Designing a minibinder against UPF0292 protein MA_4098

The target is UPF0292 protein MA_4098 from Methanosarcina acetivorans.

Target sequence: MTDIEIYRKRLERIEELLLELSEYSKKGAVIIVEGKRDILSMKRLGIDGNFELATRHSLFNFSERIAKLGCEVIILTDWDRRGDILATKLSEYFGNFGIKPELQIRNKLRLITQKEIKDVESLYTYVSKLRSKTGVSFDQEDNI

Starting binder: QTAAEKIEDQAVDLLLEGYDLLFEAKSLIRRGLLDDAEKVLKKAEAVAKEKREKYKKNKEETDQFEFQLKKVIRMYERRKAQ

In silico complex, binder last:
């Protein structure tokens, strides 16, 4: 398999996950990230979502507030050690509130990208790099 | 938090506002609310100008925002011509 074929397949998988995320967002899902630059990365990728910043102080109270919104919840914390811990704690707290958060988008993004990036902030730049290497221009405005 | 970090945070906030305006404009255009879309796009143009004039770091971020802004303006122009 050529390097360009590897990059094309990887890009296709990421773009499928971004479309899935966008569909959740259209239905009013809340997307939990760690920082404003993660939100910027997602918006640059065309995701118009209800973003919430996970706080390390009172993560239980944060989870309770989000649970009371009655929305689908997507955990999209970074896939470094700290982000993995946050994802685990958030999933536990939401479980206590009877909510099953969506984790598979994060887990799949981690699997695809973890050799090169470990955070949501870098995702736009990484996707742009893949588009450049494969000659693909991604334009989300025409797909919404 | 340093003065440089505060300036970077302000630049991020400005771009977040800008992308929200672009999302709003696209929604208005699709719904045929072109007068409202024009007003929102003028605000987005002001965001691009402010970003480039006041926040010179991360020029690529400004270039990308302006590229996306131009695409939404073309979407507006196409719909208006119909």
């Amino acid at each position: 398999m050529t390097d360009i074929e590897i990059y094309r397949k990887r890009l296709e998988r990421i773009e499928e996950l971004l479309l899935e995320l966008s569909e959740y967002s259209k239905k009013g899902a809340v997307i939990i990230v760690e920082g404003k630059r993660d939100i910027l990365s997602m918006k640059r990728l065309g995701i118009d979502g209800n973003f919430e910043l996970a706080t390390r102080h009172s993560l239980f109270n944060f989870s309770e507030r989000i649970a009371k919104l009655g929305c689908e919840v997507i955990i999209l914390t970074d896939w470094d050690r700290r982000g993995d811990i946050l994802a685990t704690k958030l999933s536990e707290y939401f479980g206590n509130f009877g909510i099953k958060p969506e984790l598979q988008i994060r887990n799949k993004l981690r699997l695809i990208t973890q050799k090169e990036i470990k955070d949501v902030e870098s995702l736009y730049t990484y996707v742009s790099k893949l588009r450049s290497k494969t000659g693909v221009s991604f334009d989300q405005e025409d797909n919404i | 938090q340093t003065a440089a970090e505060k300036i970077e945070d302000q630049a991020v906030d400005l771009l977040l506002e800008g992308y929200d305006l672009l999302f709003e404009a696209k929604s208005l255009i699709r719904r045929g609310l072109l007068d409202d879309a024009e007003k929102v796009l003028k605000k987005a143009e002001a965001v691009a100008k402010e970003k480039r004039e006041k926040y010179k770091k991360n020029k690529e971020e400004t270039d990308q925002f302006e590229f996306q802004l131009k695409k939404v303006i073309r979407m507006y122009e196409r719909r208006k011509a119909q």

All structures and shifts in binding described here are predictions, not measurements.

Round 1. On binder helix 1, Glu8 forms a salt bridge with target Arg37, and Leu16 rests against target Ile39, Leu40 and Lys43. What do the changes E8D and L16Y do? Result: the modelled interface deteriorates sharply, and the starting design remains the incumbent, the best so far. No reliable binding position emerges, so contacts cannot explain the loss. The shorter acid may not reach, or the ring may be too bulky.

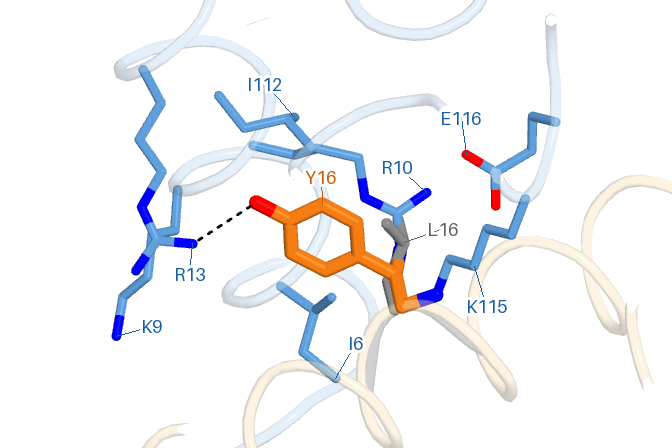
L16Y, with the old binder overlaid on the new pose, the old side chain gray, the new one orange, and target residues including Arg10, Arg13 and Ile112 blue. Throughout, dashed lines are the polar contacts of just the one model drawn; the description keeps to bonds found in a majority of the models.

Round 2. Binder Phe23 lies over target Lys43, Gly46, Ile47 and Asp48, while Gln68 on helix 3 has no lasting partner. What if F23H and Q68Y accompany E8Y and L16V? Result: the modelled interface deteriorates severely. The binder's placement is again uncertain. Losing a salt bridge and hydrophobic bulk could matter, but no single change can be blamed.

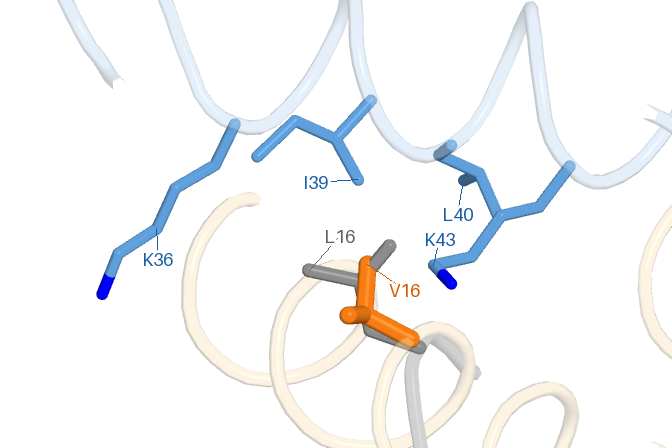
L16V beside target Lys36, Ile39, Leu40 and Lys43.

Round 3. Neither Lys26 on helix 1 nor Gln68 holds a steady contact with the target. Do K26R and Q68R matter? Result: the modelled interface improves greatly, and both changes enter the incumbent. Arg68 forms a salt bridge with target Glu141 and a hydrogen bond to the backbone of target Arg44, a residue that binder Gln64 now also bonds to. Arg26 stays unpaired, suggesting that the long, positive side chain at 68 matters more, though this round does not separate them.

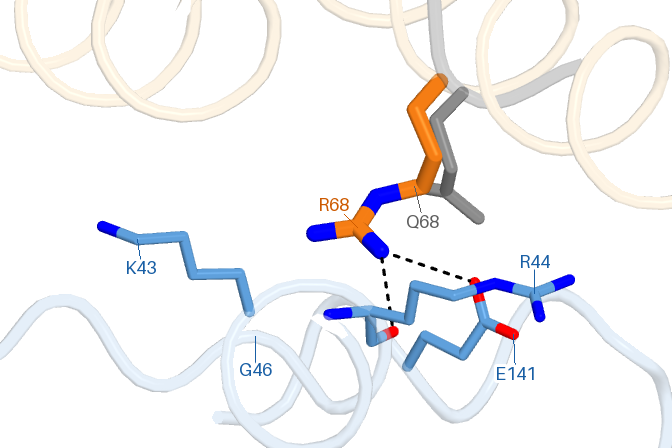
Q68R with target Lys43, Arg44, Gly46 and Glu141.

Round 4. Binder Ala3 (helix 1) and Asp63 (helix 3) lack target partners, Gln64 touches target Arg44 and Tyr124, and Arg68 holds the bonds just described. How do A3E, D63E, Q64E and R68Q fare? Result: the modelled interface probably deteriorates, so the incumbent stays. Glu64 hydrogen-bonds to target Tyr124, but Gln68 only grazes it, and binder Glu60 loses its bridge to target Arg44. The lost charge pairs may outweigh the gains.

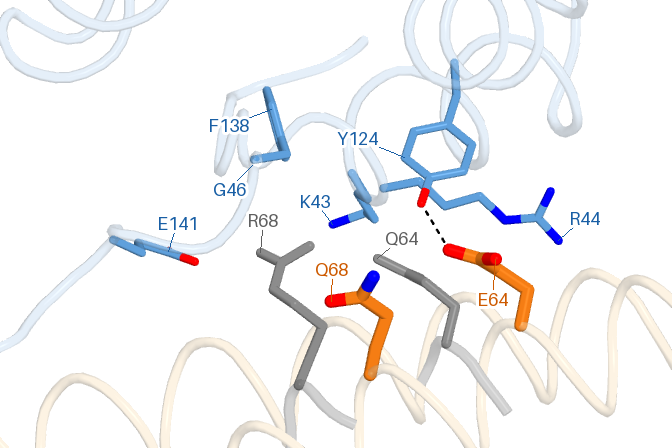
Q64E and R68Q near target Arg44, Tyr124 and Glu141.

Round 5. Binder Phe23 covers target Lys43, Gly46 and Asp48, Arg26 is free, and Lys71 on helix 3 pairs with target Asp139 and Asp142. What comes of F23N, R26N and K71N together with Q64E? Result: the modelled interface holds about level, and nothing is kept. Asn23 hydrogen-bonds to target Asp48 and Asn71 to target Asn143, while Glu64 sits near the like-charged target Asp142. New polar bonds may offset what is lost.

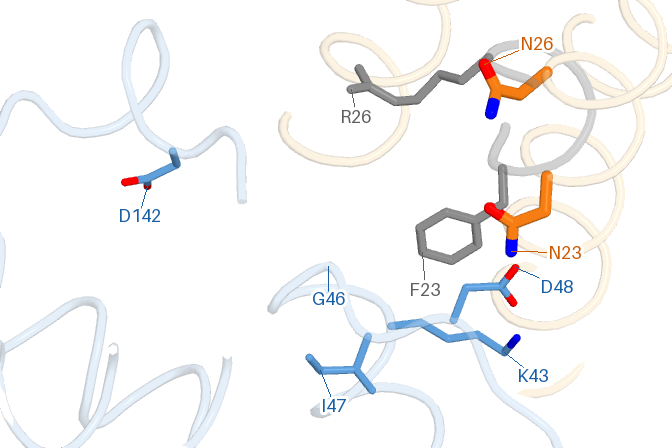
F23N and R26N with target Lys43, Asp48 and Asp142.

Round 6. Arg78 on binder helix 3 makes no regular target contact. What does R78K do alone? Result: the modelled interface is essentially unchanged, and the incumbent stands. Lys78 is also unengaged. Some contacts rearrange elsewhere, but a swap that preserves charge away from the target plausibly matters little.

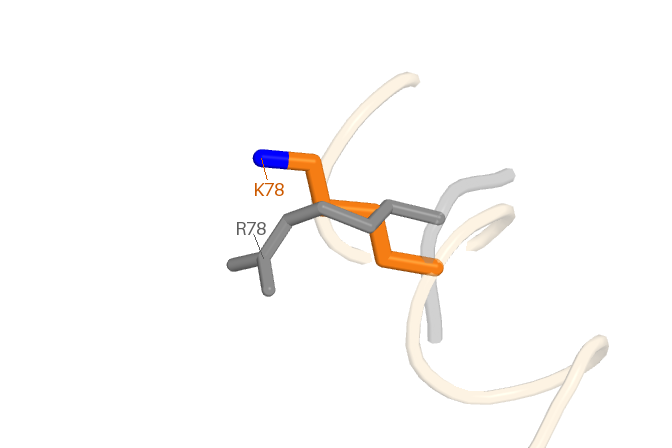
R78K, with no target residue near enough to draw.

Round 7. Asp20 on binder helix 1 bridges to target Lys43 but lies near the negative target Asp48, and Gln64 meets target Arg44 and Tyr124. What follows from D20T and Q64W? Result: the modelled interface deteriorates heavily. Trp64 settles against target Arg44, Tyr124 and Phe138, whereas Thr20 hardly reaches Lys43. Either the lost bridge or the strain of fitting a large ring could be responsible.

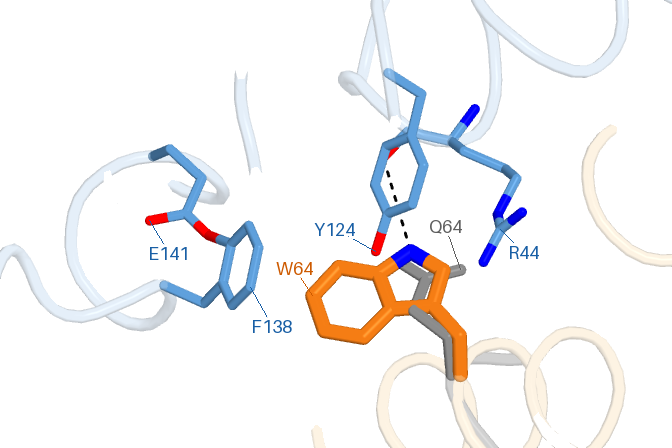
Q64W among target Arg44, Tyr124, Phe138 and Glu141.

Round 8. In the incumbent, Asp9 on helix 1 has no dependable partner. What happens when D9E lengthens it? Result: the modelled interface stays much the same, and the change is dropped. Glu9 forms a salt bridge with target Lys36, but binder Val12 leaves target Leu40 and Gln64 loses its bond to target Arg44, perhaps cancelling the gain.

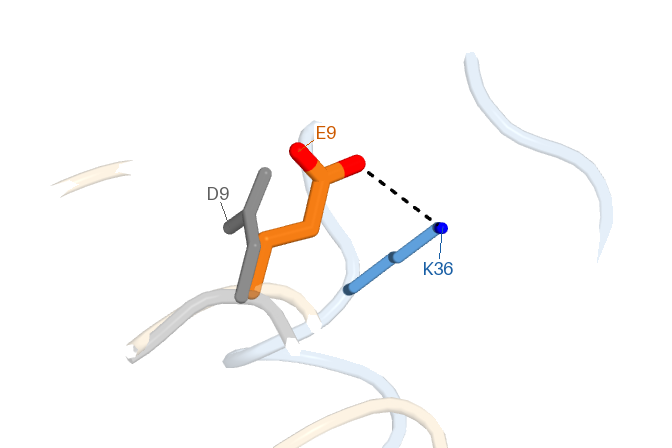
D9E next to target Lys36.

Round 9. Binder Arg68 still links target Glu141 and the Arg44 backbone. What if D9E comes with R68Q? Result: the modelled interface deteriorates steeply. Glu9 again reaches target Lys36, but Gln68 finds no stable partner. Since D9E alone is neutral, losing arginine's charge and reach is the likely cause.

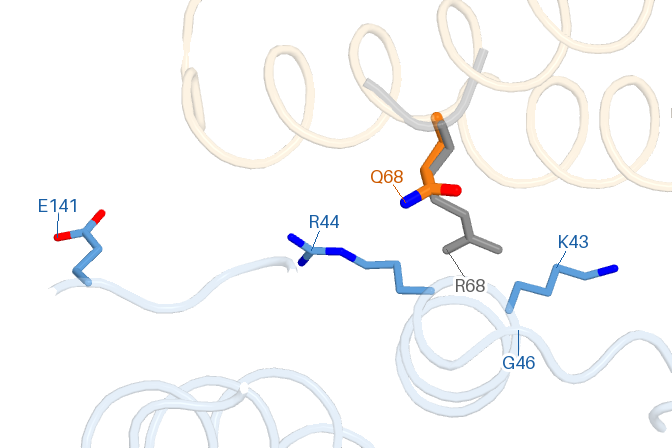
R68Q with target Lys43, Arg44, Gly46 and Glu141.

Round 10. Tyr19 on binder helix 1 lies across target Leu40, Lys43 and Arg44, and Glu60 on helix 3 pairs with that arginine. How do Y19Q and E60Q combine with F23N and R68H? Result: the modelled interface deteriorates greatly. The binder shifts. Gln19 keeps the same neighbours, Asn23 bonds to the target Lys43 backbone and His68 touches target Arg44, Tyr124 and Ile144, but the salt bridges from 60 and 68 vanish. Their loss may contribute, as may the missing aromatic rings.

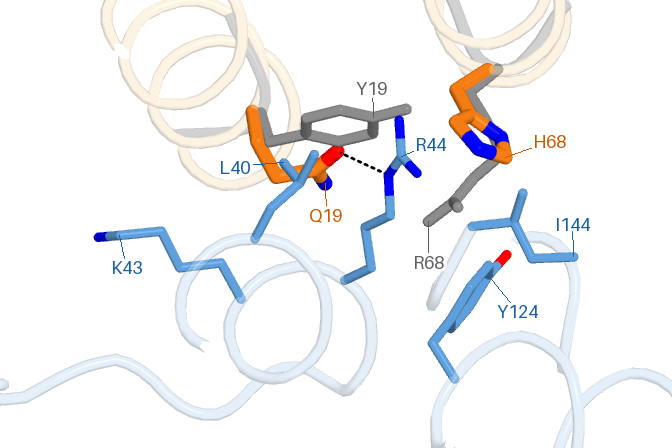
R68H and Y19Q near target Leu40, Arg44 and Tyr124, with the old binder overlaid on the new pose.

Round 11. Binder Gln64 hydrogen-bonds to target Arg44 and leans on target Tyr124. What does the nonpolar Q64I bring? Result: the modelled interface improves, and Ile64 joins the incumbent. It gives up the hydrogen bond but stays against Tyr124. Binder Glu61 replaces Glu60 as Arg44's partner, and Arg26 pairs with target Asp142. Hydrophobic contact with the ring, or these rearrangements, may explain the gain.

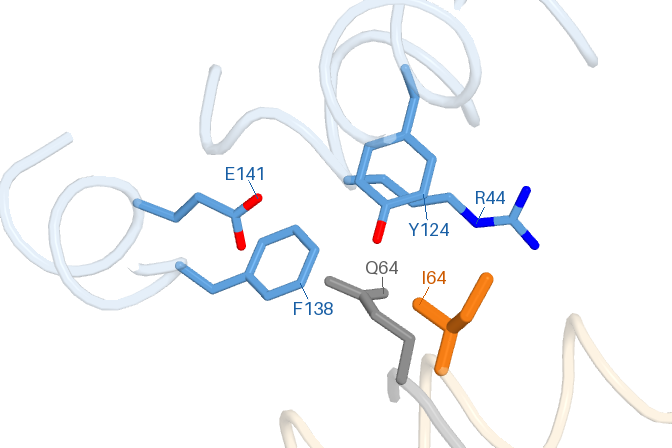
Q64I among target Arg44, Tyr124, Phe138 and Glu141.

Round 12. Binder Asp9 now pairs with target Lys36 and Ile64 touches target Tyr124, while Asp35 (helix 2) and Arg78 have no target partners. Where do D9E, D35E, I64D and R78K lead? Result: the modelled interface improves, and all four are carried forward. Asp64 forms a salt bridge with target Arg44 and a hydrogen bond with Tyr124, and Glu60 takes Arg44 back from Glu61. Glu9 keeps its bridge, and Glu35 and Lys78 remain free. Asp64 is a plausible contributor, but it is not tested alone.

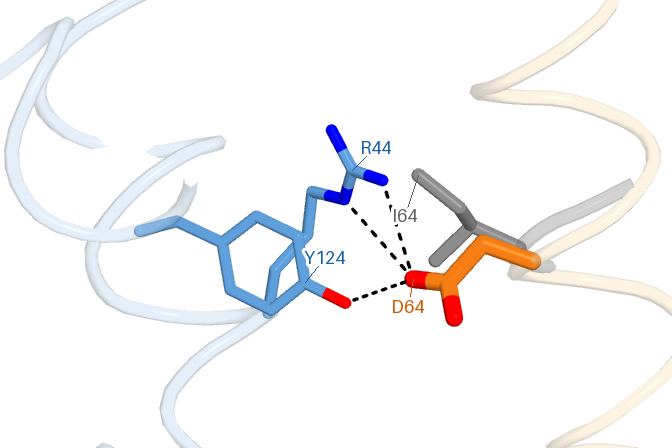
I64D with target Arg44 and Tyr124.

Round 13. Binder Arg68 now bonds to target Tyr124 and pairs with target Glu141, while lying near the positive target Arg131. How does R68Q alone fare here? Result: the modelled interface deteriorates, so arginine stays. Gln68 hydrogen-bonds to Glu141, which suggests that a neutral bond cannot replace arginine's contacts, even with the repulsion removed.

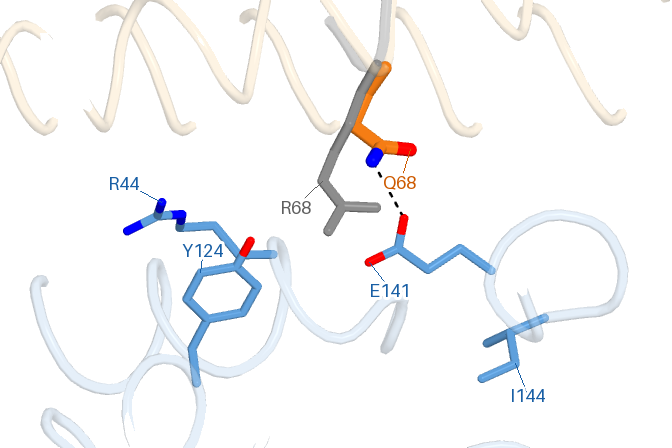
R68Q beside target Arg44, Tyr124, Glu141 and Ile144.

Round 14. On binder helix 3, Glu60 and Asp64 pair with target Arg44, Glu61 with target Arg37, and Arg68 with target Glu141. What do E60D, E61Y, D64I and R68Q do together? Result: by a wide margin, the modelled interface deteriorates. The binder moves, Asp60 only brushes the two arginines, and Tyr61 has no steady partner. Ile64 and Gln68 still touch Arg44, but probably cannot make up for the lost salt bridges.

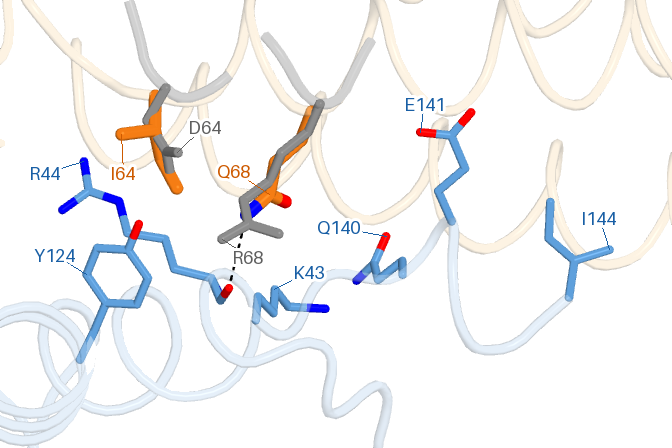
R68Q and D64I near target Arg44, Tyr124 and Glu141.

The best design overall is the incumbent from round 12, predicted to bind far better than the start. It carries D9E, K26R, D35E, Q64D, Q68R and R78K.

Final binder: QTAAEKIEEQAVDLLLEGYDLLFEARSLIRRGLLEDAEKVLKKAEAVAKEKREKYKKNKEETDDFEFRLKKVIRMYEKRKAQ

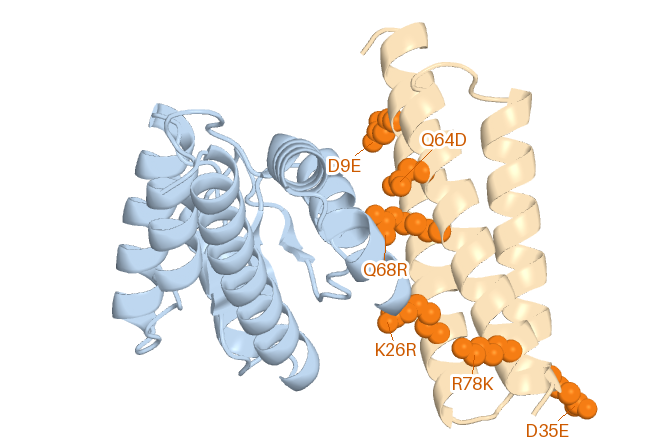
The final complex, with the target pale blue, the binder pale orange and side chains that differ from the start as orange spheres.

The predictions favor a hydrophobic strip on binder helix 1, with Val12, Leu15, Leu16 and Tyr19 covering the target helix from Lys36 to Arg44. Acids around it meet the target's positive charges: binder positions 8 and 61 pair with Arg37, 9 and 13 with Lys36, 20 with Lys43, and 60 with Arg44. Phe23 extends the strip, although asparagine is tolerated there in one combination.

On helix 3, the clearest preference is for arginine at 68, within reach of target Glu141. Position 64 favors a compact side chain beside target Tyr124: isoleucine outperforms glutamine, and the best design has aspartate, which also pairs with target Arg44.

The predictions argue against glutamine at 68. Less certainly, because those changes come in groups, they also argue against replacing Glu8, Leu16 or Tyr19, and against removing the acids at 20, 60 and 61.